# Designing a minibinder for a Penicillium HPt domain

A histidine sits on an acidic loop at one edge of this binding site, beside helices that offer a mix of greasy and charged side chains. The target is an HPt domain-containing protein from Penicillium, and the binder is a helical miniprotein of 78 residues.

Target sequence: METEQLEQNLDMAIFSQLLEMDHEEDRLTSSIAFYTFIERANNTIDDMEHALLNRDIRQLISSAECLQNAALELGLYRVQESCQNIRRANTTIKEDAEVSNVRREADPIHAEDEIGRLRNSVACARSTIDYFYNYVA

Starting binder: MSKEKFKKSELQKAIEAVKKYAPGSSFGRRMTLLLELVRELPLSKEQVKEILERIMKAFEREGLEKVAEEFKKIIEEL

This is the structural model for those sequences.
């Protein structure tokens, strides 16, 4: 059950590749990759909240793209998917505003919900990583 | 003084080597991200050298020998 939880949240091929770079006893390289990413992700999410408060759709999409690219490279499916959803929803709003010549802003309630889901997916990724390094490794 | 500058310079050289000799490689992109994450941390020279050696060996295992050779040069200069 917990092993299945790992596989549902992590790309195990990528995860194994990172673990192979570690010495058997210290996990230095892999843990740096994941924990430094988690810290960057939380900071990026804060930037997204500020972008939303300023109604800066371009910055919101840019921040989501940067985080998505890193999440993809670390095999963090839930984080990557949450970033994709933010980009997709807000790209459509931006395109509609430009085409229709009607000012459209991100729906604050919907965008705030999507950022909340992203924050939760990062927290779940952190919990999955903590489980691995405390009980499996 | 310049400890962080030296670490960032050597890590930047490593990133450039990956981009030059493993363009389009998914493993190369992943190691670029790892190097960027390492660059954000206040690591000692010894820790950076250890991480570069582990990445070099990983490139060797992937068959990306030119990247590994460039890493070896960078490590020898540390």
């Amino acid at each position: 059950m917990e092993t299945e939880q790992l596989e549902q949240n992590l790309d195990m091929a990528i995860f194994s590749q990172l673990l192979e770079m570690d010495h058997e006893e210290d996990r230095l390289t892999s843990s740096i990759a994941f924990y430094t990413f988690i810290e960057r992700a939380n900071n990026t999410i804060d930037d997204m909240e500020h972008a939303l408060l300023n109604r800066d759709i371009r910055q919101l999409i840019s921040s989501a793209e940067c985080l998505q690219n890193a999440a993809l490279e670390l095999g963090l499916y839930r984080v990557q998917e949450s970033c994709q959803n933010i980009r997709r929803a807000n790209t459509t709003i931006k395109e509609d505003a430009e085409v229709s010549n009607v000012r459209r802003e991100a729906d604050p309630i919907h965008a705030e919900d999507e950022i909340g889901r992203l924050r939760n997916s990062v927290a779940c990724a952190r919990s999955t990583i903590d489980y691995f390094y405390n009980y499996v490794a | 003084m310049s400890k962080e500058k030296f670490k960032k310079s050597e890590l930047q050289k490593a990133i450039e080597a990956v981009k030059k000799y493993a363009p389009g490689s998914s493993f190369g992109r992943r190691m670029t991200l790892l190097l960027e994450l390492v660059r954000e941390l206040p690591l000692s020279k010894e820790q950076v050298k250890e991480i570069l050696e582990r990445i070099m060996k990983a490139f060797e295992r992937e068959g990306l020998e030119k990247v590994a050779e460039e890493f070896k040069k960078i490590i020898e200069e540390l």

Every structure here is modeled, so each effect on binding is a prediction, not a measurement.

The binder faces the target with helices 2 and 3 and the loop between them. Each trial mutates the baseline, meaning the best design so far, and mutations always refer to binder residues.

## 1. E40N/R54Y

The binder's E40, on helix 2, forms a salt bridge with target R40. On helix 3, its R54 pairs with target D26, hydrogen bonds to H23 and lies against L28.

If I had to sum up the prediction for E40N/R54Y, it would be "far worse". The model cannot place this variant reliably. Both mutations remove a charge partner, and tyrosine may fit poorly beside the loop, but their effects cannot be separated.

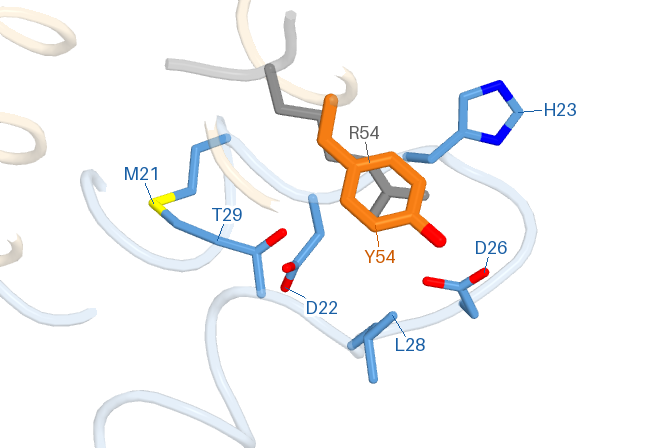
R54Y near target H23, D26 and L28, with the old side chain in gray, the new one in orange and target residues in blue. The close-ups each come from a single predicted structure, whose polar contacts are dashed; the text counts only contacts that most of the models share.

## 2. F27G/L34Y

Both positions are on helix 2, where F27 rests against target Q17 and L34 against target T29 and A33.

The F27G/L34Y variant shows greatly reduced predicted binding, with no dependable docking arrangement. Glycine gives up a side chain and tends to loosen helices, while tyrosine may crowd the space leucine fills. Either could be responsible.

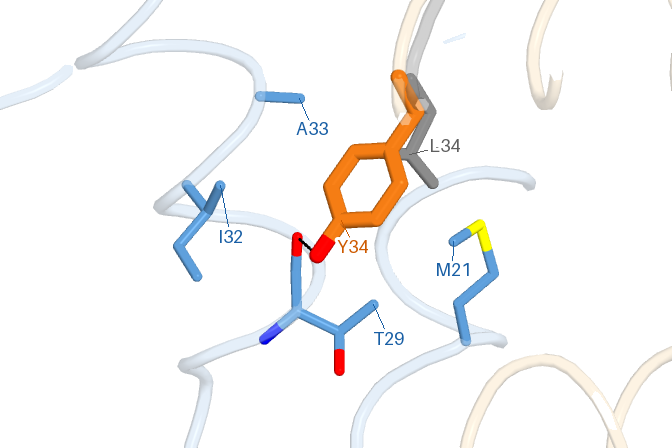
L34Y beside target M21, T29, I32 and A33.

## 3. F27T/R29K

The binder's F27 leans on target Q17, and its neighbor R29 makes a salt bridge with target E73.

The F27T/R29K variant's modeled binding falls far below the baseline's, and its position on the target is uncertain. Lysine keeps the charge but lacks arginine's broad hydrogen-bonding tip. Position 27 has also lost its ring in two unsuccessful pairs, which hints that the ring matters.

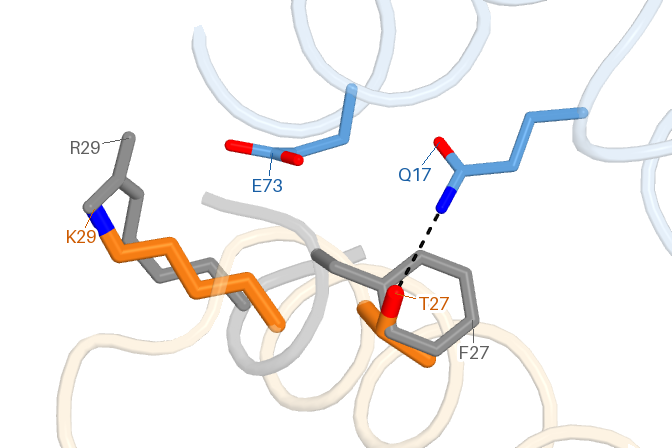
R29K and F27T with target Q17 and E73.

## 4. S2N/R54D

S2, on helix 1, has no lasting contact with the target. R54 reaches target H23, D26 and L28.

In a word, the prediction for S2N/R54D is "better", and it becomes the baseline. N2 stays out of the interface. D54 hydrogen bonds to target H23 and T29 and touches M21 and D22, despite sharing D22's charge. Binder L43 and Q47 now reach target I32 and L28, though the salt bridge to target R40 is lost. The shorter side chain may let helix 3 settle closer, but neither mutation is tested alone.

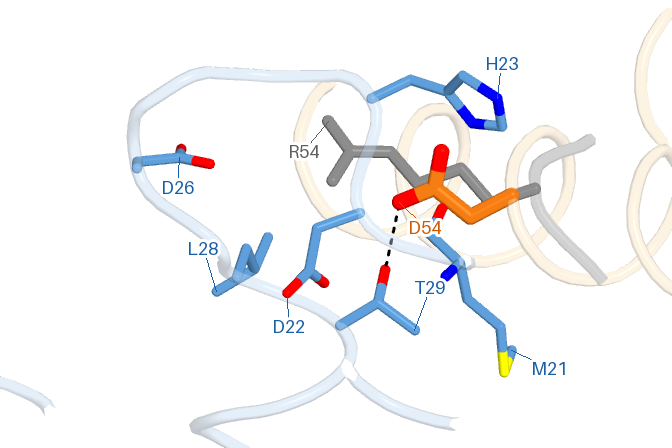
R54D among target M21, D22, H23, D26 and T29.

## 5. R30E/E50A

R30, on helix 2, touches target I14, hydrogen bonds to Q17, and engages both the backbone and the charge of E73. E50, on helix 3, lies against target E24 and L28, near the similarly charged D26.

The R30E/E50A variant shows sharply reduced predicted binding and no trustworthy placement. A likely cause is that glutamate at 30 repels target E73 and cannot donate arginine's hydrogen bonds, although E50A may contribute.

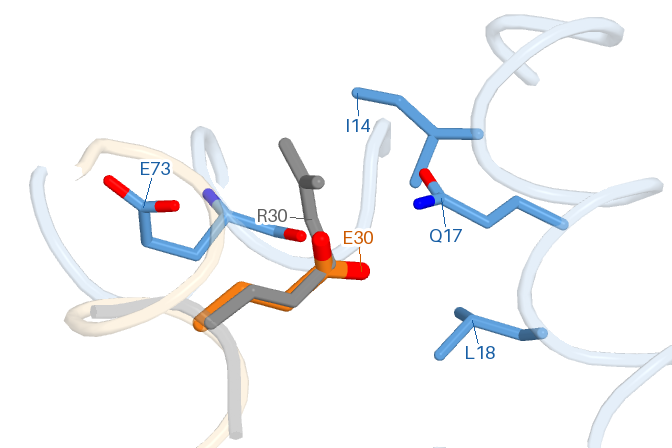
R30E near target I14, Q17, L18 and E73.

## 6. L33M/D54Y

L33, on helix 2, nestles against target A70, E73 and L74. D54 hydrogen bonds to target H23 and T29.

The L33M/D54Y variant is predicted to underperform the baseline by a wide margin, and the model settles on no convincing complex. Tyrosine at 54 has appeared in such a result before, so its bulk is suspect. The longer, more flexible methionine could also be at fault.

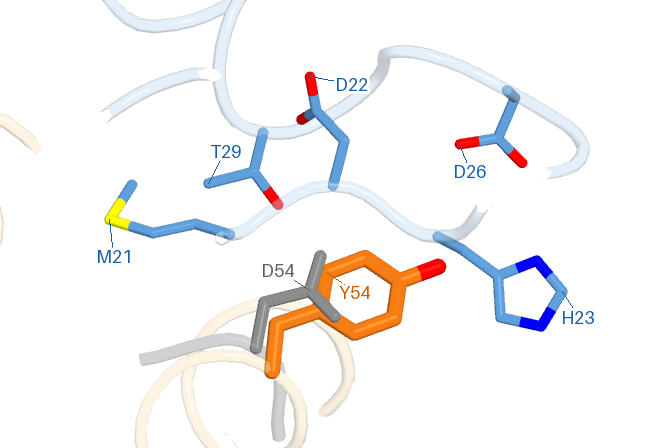
D54Y beside target M21, D22, H23 and T29.

## 7. R30Q/L34K

R30 ties helix 2 to target I14, Q17 and E73, while L34, a turn along, covers target A33.

My summary of the prediction for R30Q/L34K is "much worse". No reliable bound arrangement emerges. Glutamine cannot form the salt bridge, and lysine brings charge to a largely nonpolar patch, so both are plausible liabilities.

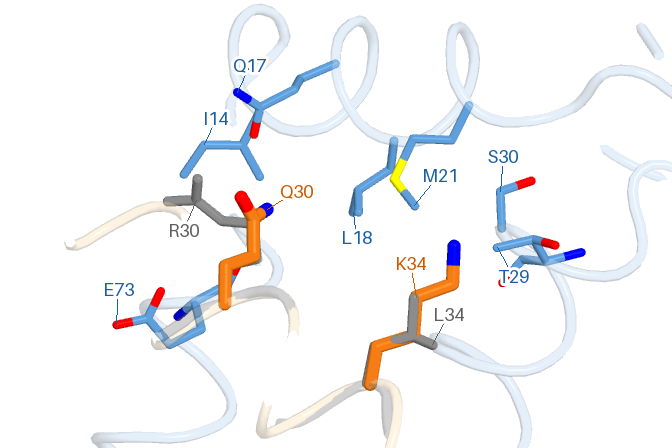
L34K and R30Q, laid onto the earlier design's pose, near target Q17, M21, T29 and E73.

## 8. L41Q/K57D

L41, in the loop after helix 2, contacts target I32 and T36. K57, on helix 3, only grazes target H23.

The L41Q/K57D variant shows improved predicted binding and becomes the baseline, joining S2N/R54D. Q41 keeps leucine's contacts and adds hydrogen bonds to target T36 and E39. D57 rests against target H23 and hydrogen bonds to it, and binder E40 regains its salt bridge with target R40. Polar partners at both ends of the site probably help, though the credit belongs to the pair.

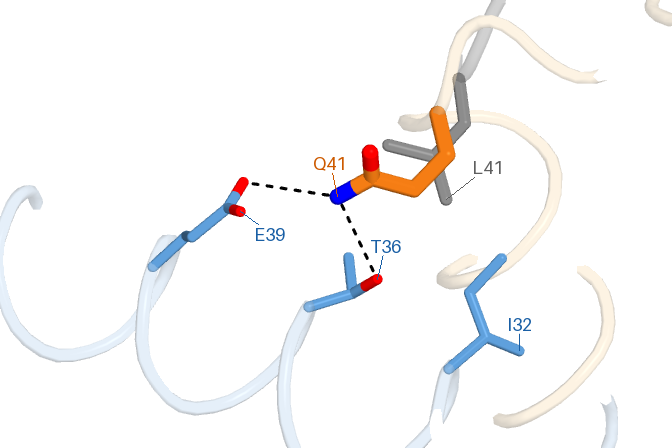
L41Q with target I32, T36 and E39.

## 9. Q47W/D54F

On helix 3, Q47 touches target L28, and D54 hydrogen bonds to target H23 and T29.

The Q47W/D54F variant's computed binding underperforms the baseline. W47 spreads over target L28, T29 and I32, and F54 lies against M21, D22 and H23 without making hydrogen bonds. The added greasy contact apparently does not make up for what is lost, perhaps because a ring suits this polar loop poorly.

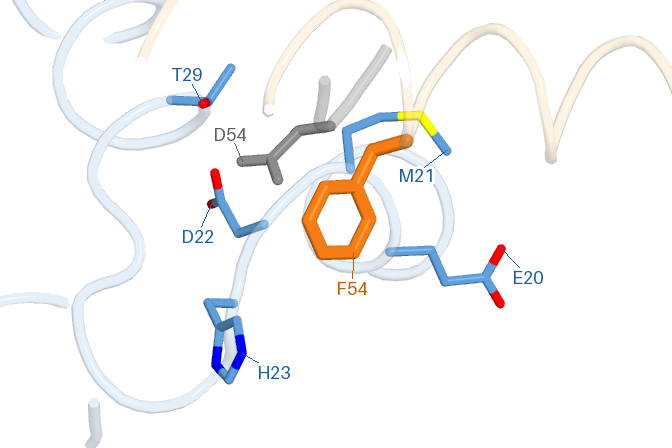
D54F beside target M21, D22, H23 and T29.

## 10. L33V/R61W

L33 meets target A70, E73 and L74, while R61, on helix 3, just brushes target E20 and M21.

If I had to sum up L33V/R61W in a word, it would be "neutral" for predicted binding, so the baseline stands. V33 keeps target A70 and E73 but loses L74, and W61 finds no consistent partner. Position 33 seems to tolerate a smaller branched side chain.

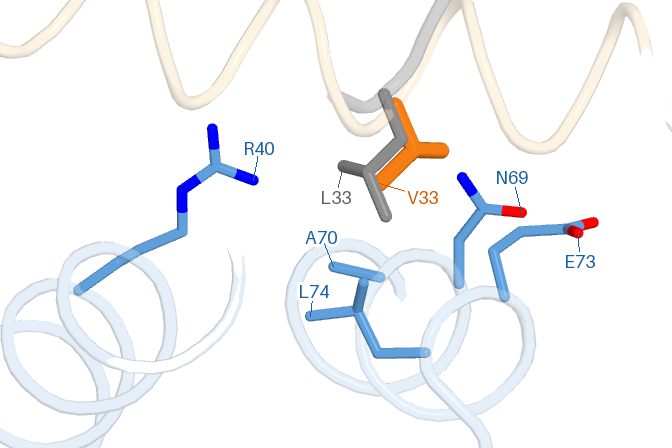
L33V near target A70, E73 and L74.

## 11. L37W/D54E

L37, on helix 2, sits against target A33, T36 and F37. D54 bridges target H23 and T29.

The L37W/D54E variant shows reduced predicted binding. W37 reaches further, to target R40, A70 and L74, and E54 hydrogen bonds to T29 and the backbone of H23. However, binder R30 loses its salt bridge with target E73, and binder L33 loses target L74. The larger side chains may displace helix 2, showing how new contacts can cost existing ones.

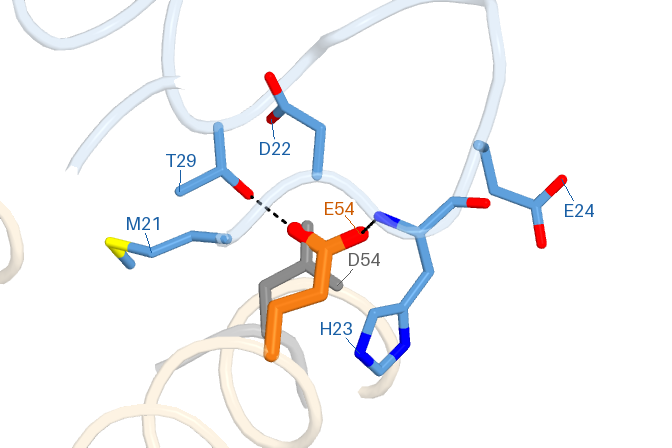
D54E among target M21, D22, H23 and T29.

## 12. Q41H/D54R

Q41 hydrogen bonds to target T36 and E39, and D54 to target H23 and T29.

The Q41H/D54R variant's predicted binding parallels the baseline, which stays. H41 retains only target I32, while R54 hydrogen bonds to the backbone of target E20 and D22. These bonds may offset the losses. Since arginine is tolerated again here, position 54 seems to care more about hydrogen bonding than about the sign of its charge.

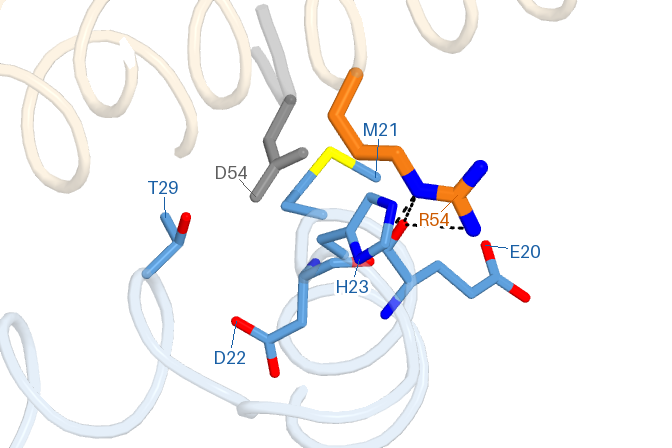
D54R near target E20, M21, D22 and H23.

## 13. L37F/V38I

On helix 2, L37 contacts target A33, T36 and F37, and V38 skims target I32.

The one-word prediction for L37F/V38I is "neutral", and neither is kept. The binder's F37 preserves leucine's contacts and adds target R40, while I38 remains peripheral. There appears to be room for a modest ring at 37, with no evident reward.

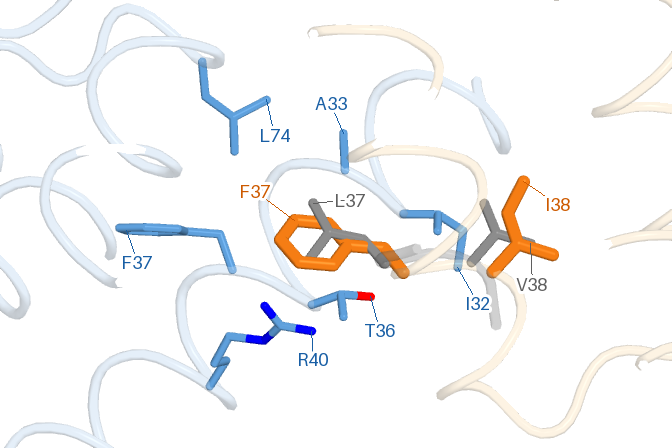
L37F and V38I facing target I32, A33, T36, F37 and R40.

## 14. I51V/F71H

I51, on helix 3, fits against target L28, T29 and I32. F71, on helix 4, makes no sustained target contact.

The I51V/F71H variant shows essentially unchanged predicted binding and is set aside. V51 gives up target I32 but holds L28 and T29, which may be enough. H71 remains outside the interface.

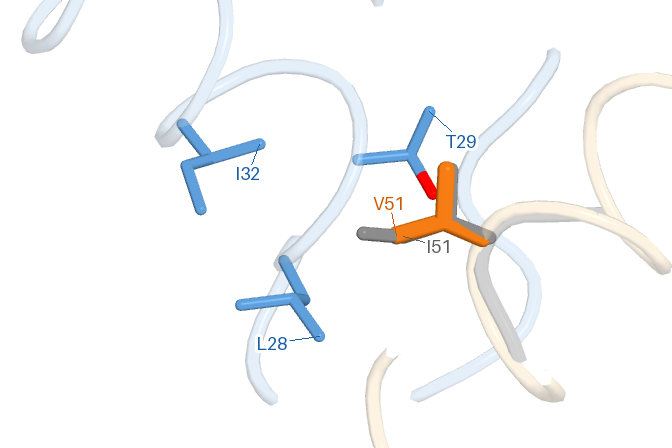
I51V with target L28, T29 and I32.

## 15. S26A/E50A

S26, on helix 2, makes glancing contact with target E73. E50 touches target E24 and L28, close to D26.

The S26A/E50A variant's modeled binding matches the baseline, which is retained. A26 remains marginal, and A50 only brushes target T29. Relief of charge repulsion may balance the lost contact. Tolerance of E50A here points to R30E as the likelier problem in trial 5.

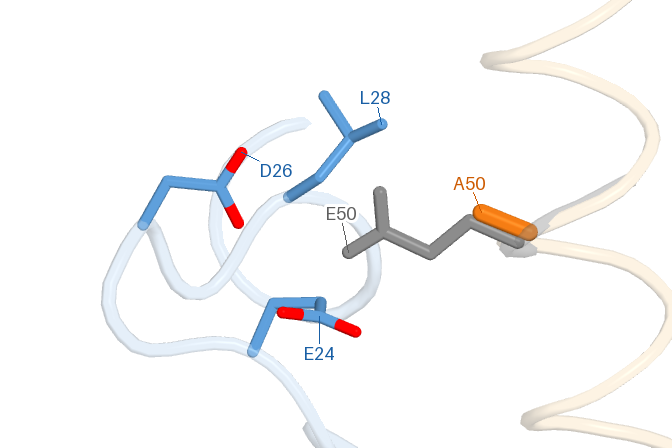
E50A near target E24, D26 and L28.

## 16. F27Y/L34M

F27 rests on target Q17, and L34 on target M21 and A33.

The F27Y/L34M variant shows about the same predicted binding, leaving the baseline in place. Y27 keeps target Q17, and M34 keeps A33 while trading M21 for L18. Preserving a ring at 27 and a flexible nonpolar chain at 34 probably explains the tolerance.

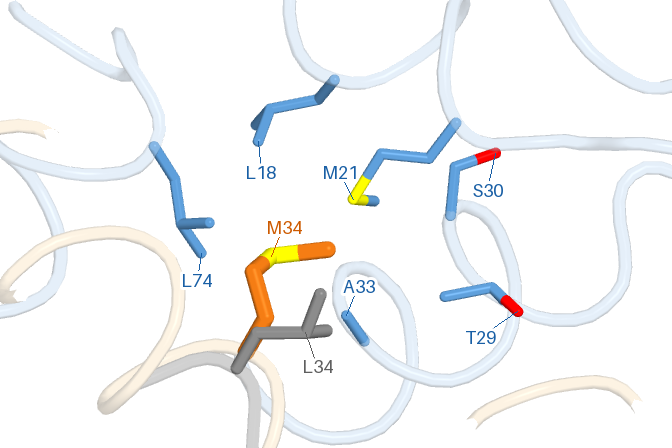
L34M among target L18, M21 and A33.

## What this target wants from a binder

The best design comes from trial 8 and carries S2N/L41Q/R54D/K57D. It is predicted to bind far better than the starting design, with a confidently modeled interface.

Final binder: MNKEKFKKSELQKAIEAVKKYAPGSSFGRRMTLLLELVREQPLSKEQVKEILEDIMDAFEREGLEKVAEEFKKIIEEL

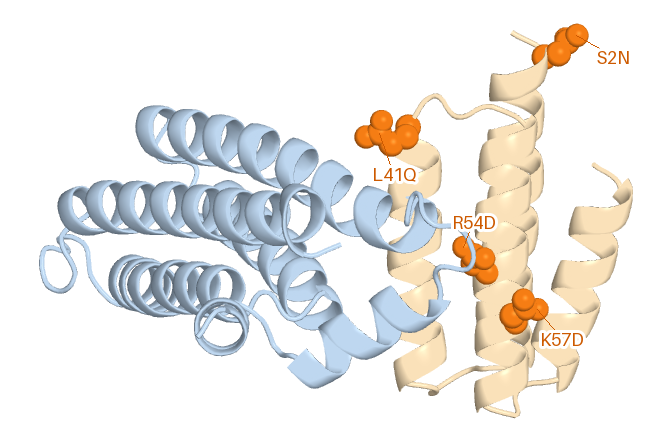
The whole final complex, with the target in pale blue, the binder in pale orange and side chains that differ from the start as orange spheres.

Every trial changes two residues, so preferences at single positions are inferences. On helix 2, the predictions favor arginines at 29 and 30 facing target E73, and an aromatic ring at 27 against target Q17. They favor medium-sized nonpolar side chains at 33, 34 and 37, covering target M21, A33, F37, A70 and L74. Binder M31, I55 and A58 also surround target M21, but are untested.

At the edges, the predictions favor polar partners: glutamate at 40 for target R40, glutamine at 41 for target T36 and E39, and aspartates at 54 and 57 for target H23. Histidine at 41 with arginine at 54 is comparable, and positions 50 and 51 accept smaller residues.

The changes to avoid are those seen in variants with poorer predicted binding, chiefly replacing either helix 2 arginine, removing the ring at 27, putting lysine or tyrosine at 34, and placing a ring at 54. Tryptophan at 37 or 47 also warrants caution, since each touches more of the target in a design predicted to bind less well.